The target was Cmr5, a CRISPR type III-B/RAMP module-associated protein from Caldiarchaeum subterraneum.

Target sequence: MSVKPAGGSQEQDLDKMVLDYAVKIGTTARRENVEKSQMEQLISSLEAYPHHVLCLPVAAAYARRQSTRGHLGRDTSRLVAEAMRELYRLNQDRNRGRVLLGLAKWVYEASDGLRISQTVNSFEEFLQLLAGSGGR

Starting minibinder: DDDDDDDLDAEDLDRILDLMASNDNGDRVLAAVLRGRSLSSIARIYDRLKERARATGRKFDQDVFFDALLEVFA

Structure prediction before any mutation:
């Protein structure tokens, strides 16, 4: 119950990590032509497991399994597993996993029709790409 | 002892914690302990290991547990 973190700088780091991973996952899934249903199934894997923390490594395992089965791109699955592990290391739970993967799905949907030829590493970079103001 | 969700007693939990702290193949051995168990049993074992570690001053290695779950479910 006592989940109140000390200081505001760790909240900034967490928020940035979540947004940046969501961008990396969503744009990489677009580049690898991951099916929309697979993005939805990633979120479902997180929701289906009962433990509020262990749903994170289970979702990572699901992503790895789906890559082995050819349903999820290799880089997409690696990024999902990395993101889940980083949240887990920071003592986060299903709520943050849900936010991260939900934003990743949003990024994936928002990037439909865009030619993403290079790594998009941050949420700010992605927003500039959508607005056309970043030129890339 | 008569825990239908798991069959591990306190001595078993201490052994598991000591194995996890060694890091040599701890994830693979822990995966063998967890394989075949229900998700609720695994979750209970996770919670019991954390509480036991705190109660006995042992280290709970979060990454070893994460890696074990990757081995079990991937």
């Amino acid at each position: 119950m006592s989940v109140k973190p000390a200081g505001g700088s760790q909240e900034q780091d967490l928020d940035k990590m979540v947004l940046d991973y969501a961008v990396k996952i969503g744009t990489t899934a677009r580049r690898e032509n991951v099916e929309k249903s697979q993005m939805e199934q990633l979120i479902s894997s997180l929701e289906a497991y009962p433990h509020h923390v262990l749903c994170l490594p289970v979702a990572a395992a699901y992503a790895r399994r789906q890559s082995t089965r050819g349903h999820l791109g290799r880089d997409t699955s690696r990024l999902v597993a990395e993101a889940m592990r980083e949240l887990y290391r920071l003592n986060q739970d299903r709520n943050r996993g849900r936010v991260l993967l939900g934003l990743a799905k949003w990024v994936y949907e928002a990037s439909d029709g865009l030619r993403i030829s290079q790594t998009v590493n941050s949420f700010e970079e992605f927003l500039q790409l959508l607005a056309g103001s970043g030129g890339r | 002892d008569d825990d239908d969700d798991d069959d591990l007693d306190a001595e078993d939990l201490d052994r598991i914690l000591d194995l996890m702290a060694s890091n040599d193949n701890g994830d693979r051995v822990l995966a063998a302990v967890l394989r075949g168990r229900s998700l609720s049993s695994i979750a209970r074992i996770y919670d019991r290991l954390k509480e036991r570690a705190r109660a006995t001053g042992r280290k709970f290695d979060q990454d070893v547990f994460f890696d074990a779950l990757l081995e079990v479910f991937a």

Every structure and outcome here came from computation, and none was checked by experiment.

We begin with Q62G, which was predicted to be neutral. Gln62, in the binder's fourth helix, had rested against the target's Tyr88 and hydrogen-bonded to Asn91. Glycine gave up both but kept a backbone hydrogen bond to Tyr88, suggesting that the side chain added little. The starting design remained the reference.

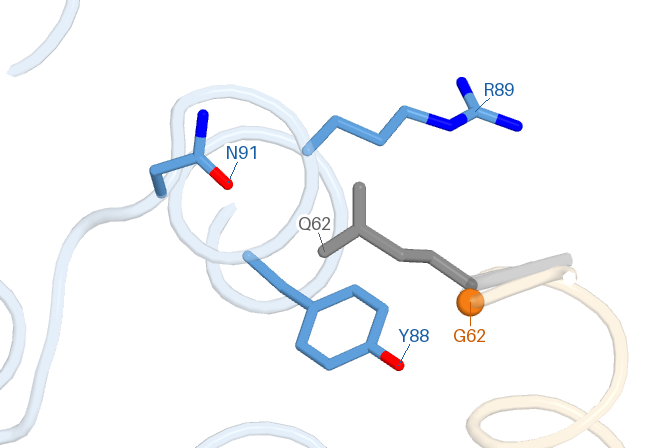
Q62G near the target's Tyr88, Arg89 and Asn91, with the old side chain in gray, the new in orange and target residues in blue. Each close-up shows one of several predicted models, with close polar atoms joined by dashes; only those that persist from model to model count as bonds in the text.

The next variant, A43L, was expected to hurt badly. Ala43, in the binder's third helix, had sat against the target's His51, and with leucine there the binder could no longer be placed reliably. A plausible reading is that this spot had room only for a small side chain.

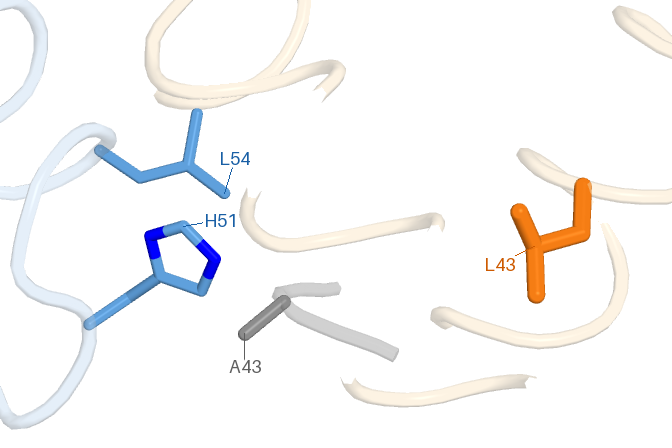
A43L, laid onto the earlier design's pose, beside the target's His51 and Leu54.

Pairing I42F with F66I came out far behind in the prediction. The binder's Ile42 had only grazed the target's Leu54, whereas its Phe66 had nestled among Pro57, Ala60, Met84, Arg85 and Tyr88. No dependable binding mode emerged. Isoleucine may have filled that pocket poorly, or the new ring at 42 may have been too bulky.

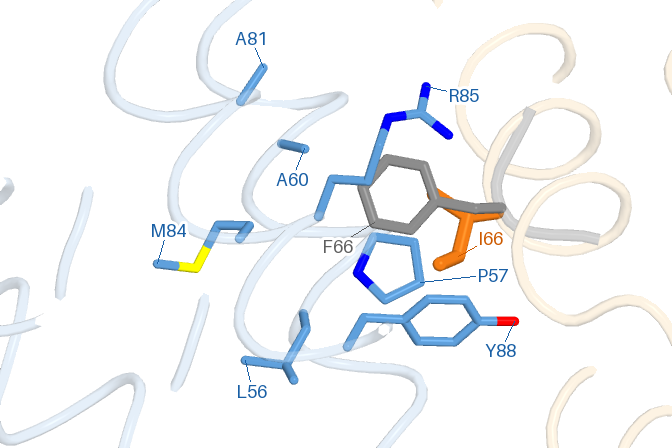
F66I, superimposed on the earlier pose, among target residues including Pro57, Met84, Arg85 and Tyr88.

For D63G with F66I, the predicted effect was strongly negative. The binder's Asp63 had formed salt bridges with the target's Arg85 and Arg89. Glycine removed that charge and tends to loosen a helix, while the ring at 66 was missing again. The placement became uncertain, and either mutation could have been responsible.

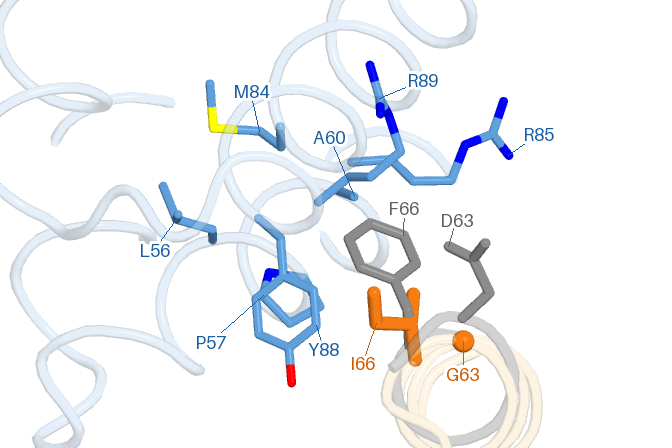
F66I and D63G with target residues including Pro57, Met84, Arg85, Tyr88 and Arg89.

A43M together with F66L was expected to reduce affinity sharply. This variant put a long side chain where alanine had met the target's His51 and an aliphatic one in the phenylalanine's pocket, and it too lacked a trustworthy pose. Given what leucine had done at 43, methionine alone might explain the result.

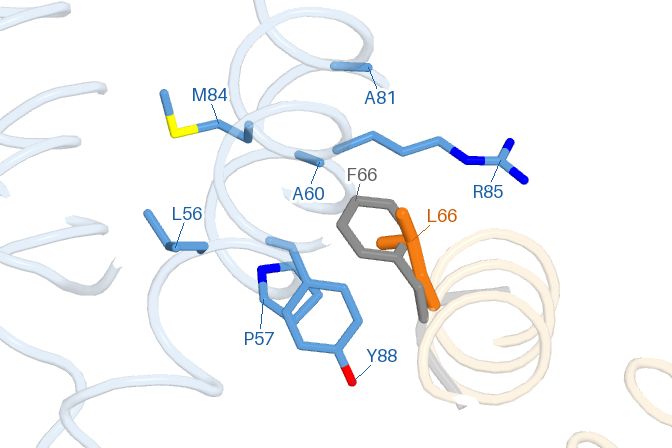
F66L amid target residues including Pro57, Ala60, Met84 and Tyr88.

The combination of Y46F and D67Q was predicted to be deleterious. In the binder's third helix, Phe46 kept the tyrosine's contacts with the target's His51 and Leu54 and also reached Val53. In the fourth, Gln67 made a hydrogen bond to the target's Arg85 where aspartate had made a salt bridge. Losing the charge pair seems the likelier cost, though the missing hydroxyl could also have mattered.

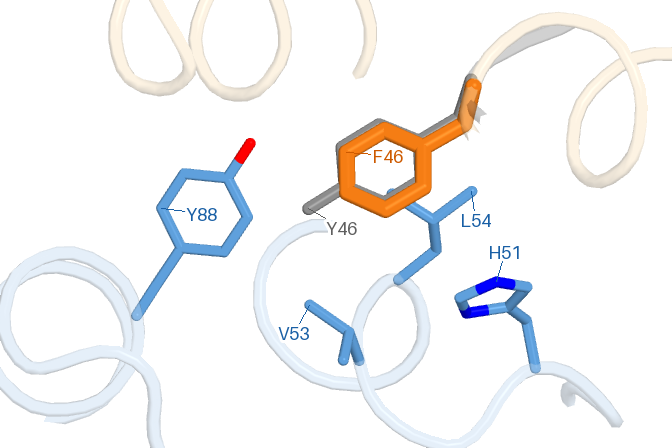
Y46F beside the target's His51, Val53, Leu54 and Tyr88.

With F65W and A74I, the design fell well behind in the prediction. The binder's Phe65 had leaned on the target's Leu54, but tryptophan lost that contact and merely brushed Tyr88. Ile74, at the binder's C-terminus, touched the target's Ala61 and Arg64 just as alanine had. That points tentatively to a poor fit for the larger ring.

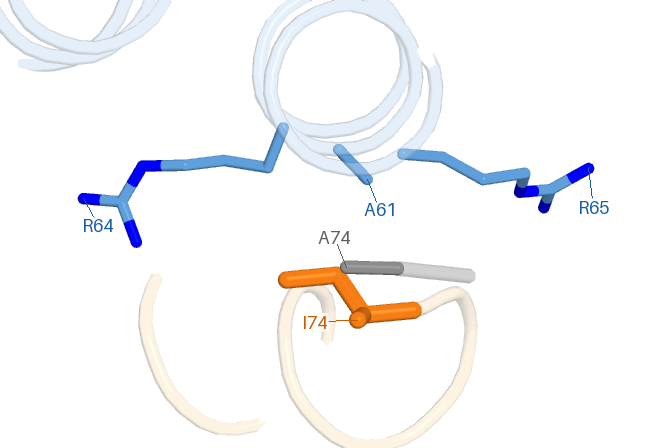
A74I next to the target's Ala61, Arg64 and Arg65.

Then came L39N, which was predicted to be beneficial. Leu39, in the binder's third helix, had touched the target's Tyr49, and asparagine lay against both Tyr49 and Pro50. A compact polar side chain may have suited this target loop better, although no new hydrogen bond appeared to explain the gain. This variant became the reference.

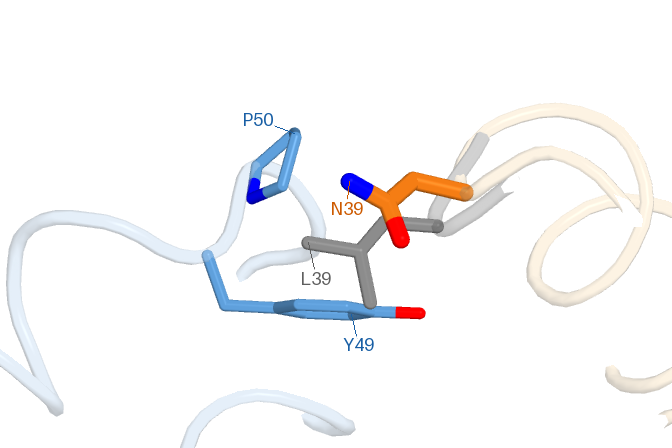
L39N against the target's Tyr49 and Pro50.

Adding Q62R and F66Y to it was expected to hurt. The binder's Arg62 kept the interactions with the target's Tyr88 and gained a hydrogen bond to Asn91. Tyr66 hydrogen-bonded to the backbone of the target's Arg85 but lost contact with Ala60, and the binder's Asp63 lost its salt bridge to Arg89. Perhaps the hydroxyl shifted the ring, or the added positive charge disturbed an arginine-rich patch. Either way, the new hydrogen bonds did not compensate.

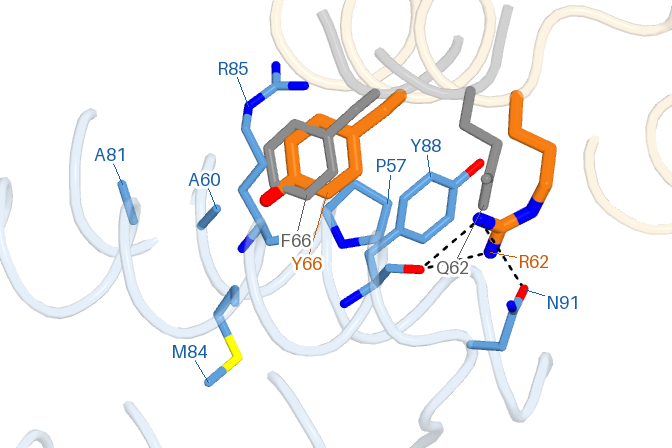
F66Y and Q62R with target residues including Ala60, Arg85, Tyr88 and Asn91.

A43S with D47E came out ahead in the prediction. Both sat in the binder's third helix, facing the target's His51. Serine, still small, preserved the alanine's contact. Asp47 had hydrogen-bonded to His51 in the starting design but scarcely reached it in the reference, and the longer glutamate restored that bond. This is an appealing explanation, but neither mutation was tried alone. Both were carried forward in the new reference.

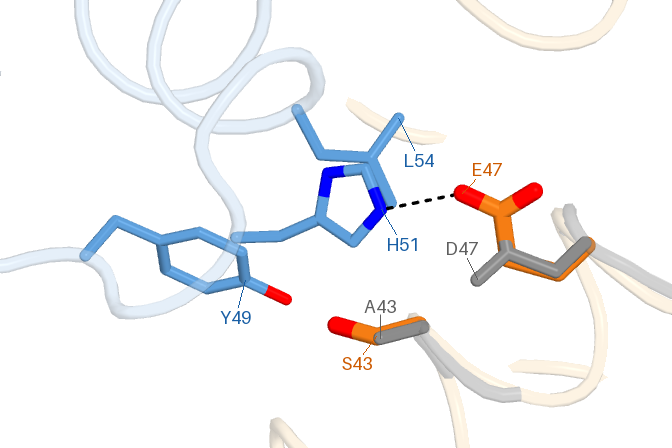
A43S and D47E near the target's Tyr49, His51 and Leu54.

For D63E with L69F, the predicted effect was large and negative. The binder's Glu63 retained the salt bridges to the target's Arg85 and Arg89 and also rested against Arg89. Phe69 added the target's Tyr49 and Val58 to the leucine's partners, Leu54 and Pro57. Farther along the binder, however, Phe73 came off the target's Val58 and Ala74 off Arg64. The bulkier ring may have gained its contacts by prying the end of the helix away.

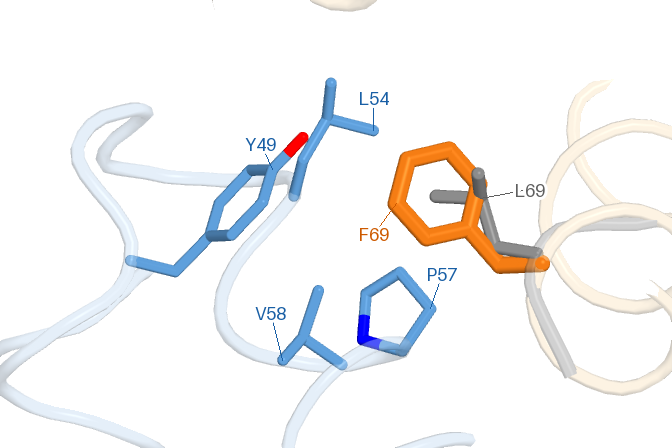
L69F among the target's Tyr49, Leu54, Pro57 and Val58.

Q62G combined with L69M was predicted to be neutral. Glycine again kept only the backbone hydrogen bond to the target's Tyr88. Methionine covered the target's Leu54 and Pro57 as leucine had, though the binder's Ala74 lost touch with Arg64. A flexible hydrophobic chain was apparently acceptable at 69, but the reference stayed as it was.

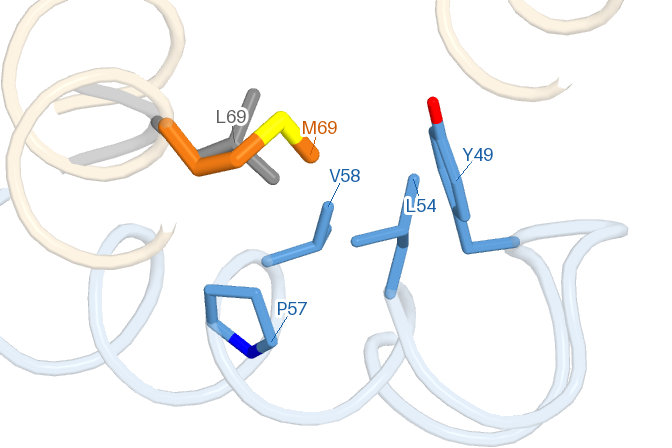
L69M with the target's Tyr49, Leu54, Pro57 and Val58.

D24P was expected neither to help nor to hurt. This position lay in a binder loop, and neither aspartate nor proline made lasting contact with the target. Any stiffening of the loop brought no evident advantage.

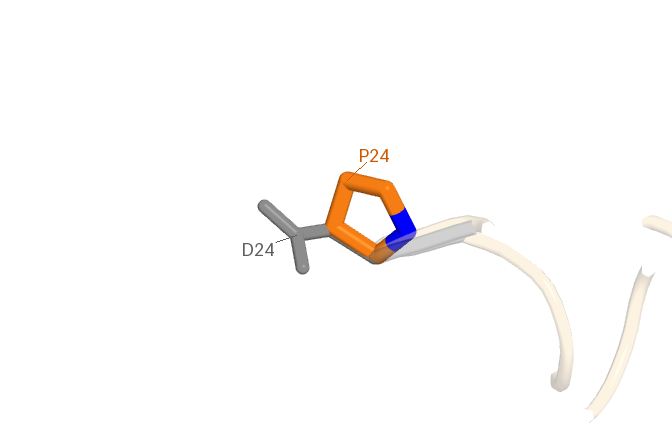
D24P, with no target residue close enough to draw.

The prediction for S41A was also essentially unchanged. Although it belonged to the binder's third helix, position 41 did not engage the target as serine or as alanine, so alanine's greater helix propensity seemed to count for little. Neither this mutation nor D24P was kept.

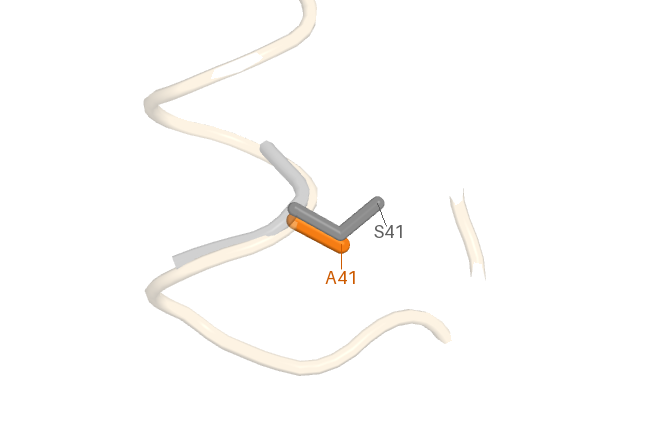
S41A, with no target residue near enough to be shown.

S40E with L70V came out level with the reference in the prediction. Binder position 40 had no stable partner before or after. In the fourth helix, Leu70 had covered the target's Ala60 and Ala61, while valine touched Ala61 and Arg64. A smaller hydrophobic residue seemed adequate there, but the pair was not adopted.

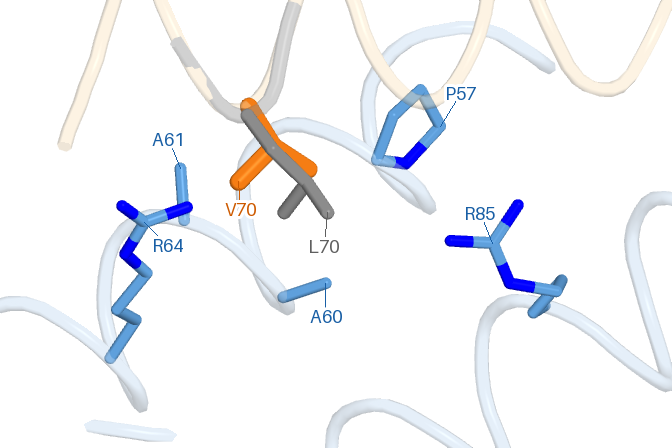
L70V near the target's Pro57, Ala60, Ala61, Arg64 and Arg85.

At the same position, L70N was expected to reduce affinity. Asparagine held on to only the target's Ala61, and the binder's Ala74 lost its contacts with Ala61 and Arg64. Since valine had been tolerated, polarity was a likelier cause than size: the target's alanine methyl groups offered an amide nothing to hydrogen-bond with.

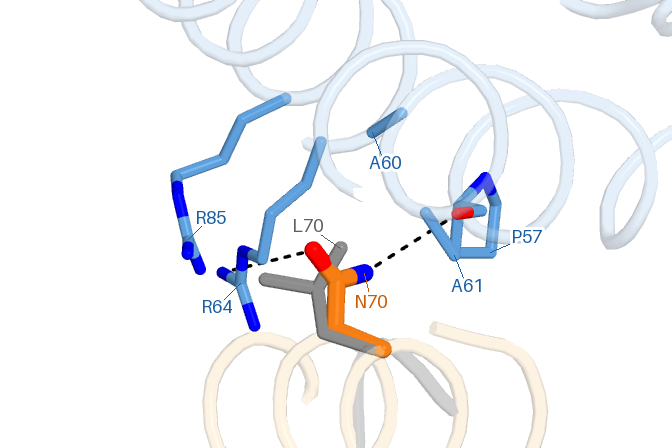
L70N facing the target's Pro57, Ala60, Ala61, Arg64 and Arg85.

The best design overall therefore carried L39N, A43S and D47E. It came out far ahead of the starting design in the prediction, with a confidently modelled interface.

Final sequence: DDDDDDDLDAEDLDRILDLMASNDNGDRVLAAVLRGRSNSSISRIYERLKERARATGRKFDQDVFFDALLEVFA

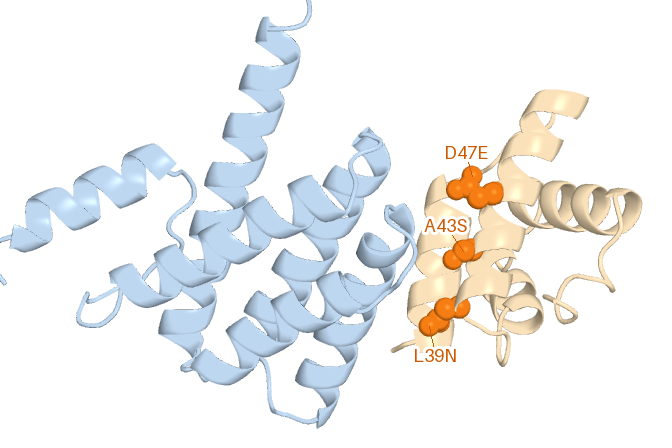
The whole final complex, with the target in pale blue, the binder in pale orange and the side chains that differ from the start as orange spheres.

So what did this target want from a binder? The predictions favored a hydrophobic face on the fourth helix. Phe66 occupied the pocket formed by the target's Pro57, Ala60, Met84, Arg85 and Tyr88, and every variant replacing it fell behind, though always with a second mutation present. Around it, they favored Phe65 on the target's Leu54, leucine or methionine at 69, and leucine or valine at 70, with Phe73 and Ala74 staying seated at the binder's end. Alongside, they favored acidic residues at binder positions 63 and 67, opposite the target's arginines, while the side chain at 62 was dispensable.

On the third helix, where the gains arose, the predictions favored Asn39 against the target's Tyr49 and Pro50, and a small residue at 43, Tyr46 and a hydrogen-bonding Glu47 around the target's His51. They argued against bulk at binder position 43 and a polar residue at 70 and, less certainly, against larger rings at 65 or 69 and removing the acidic charges. Extra contacts were no guarantee of a predicted gain when existing ones were lost nearby.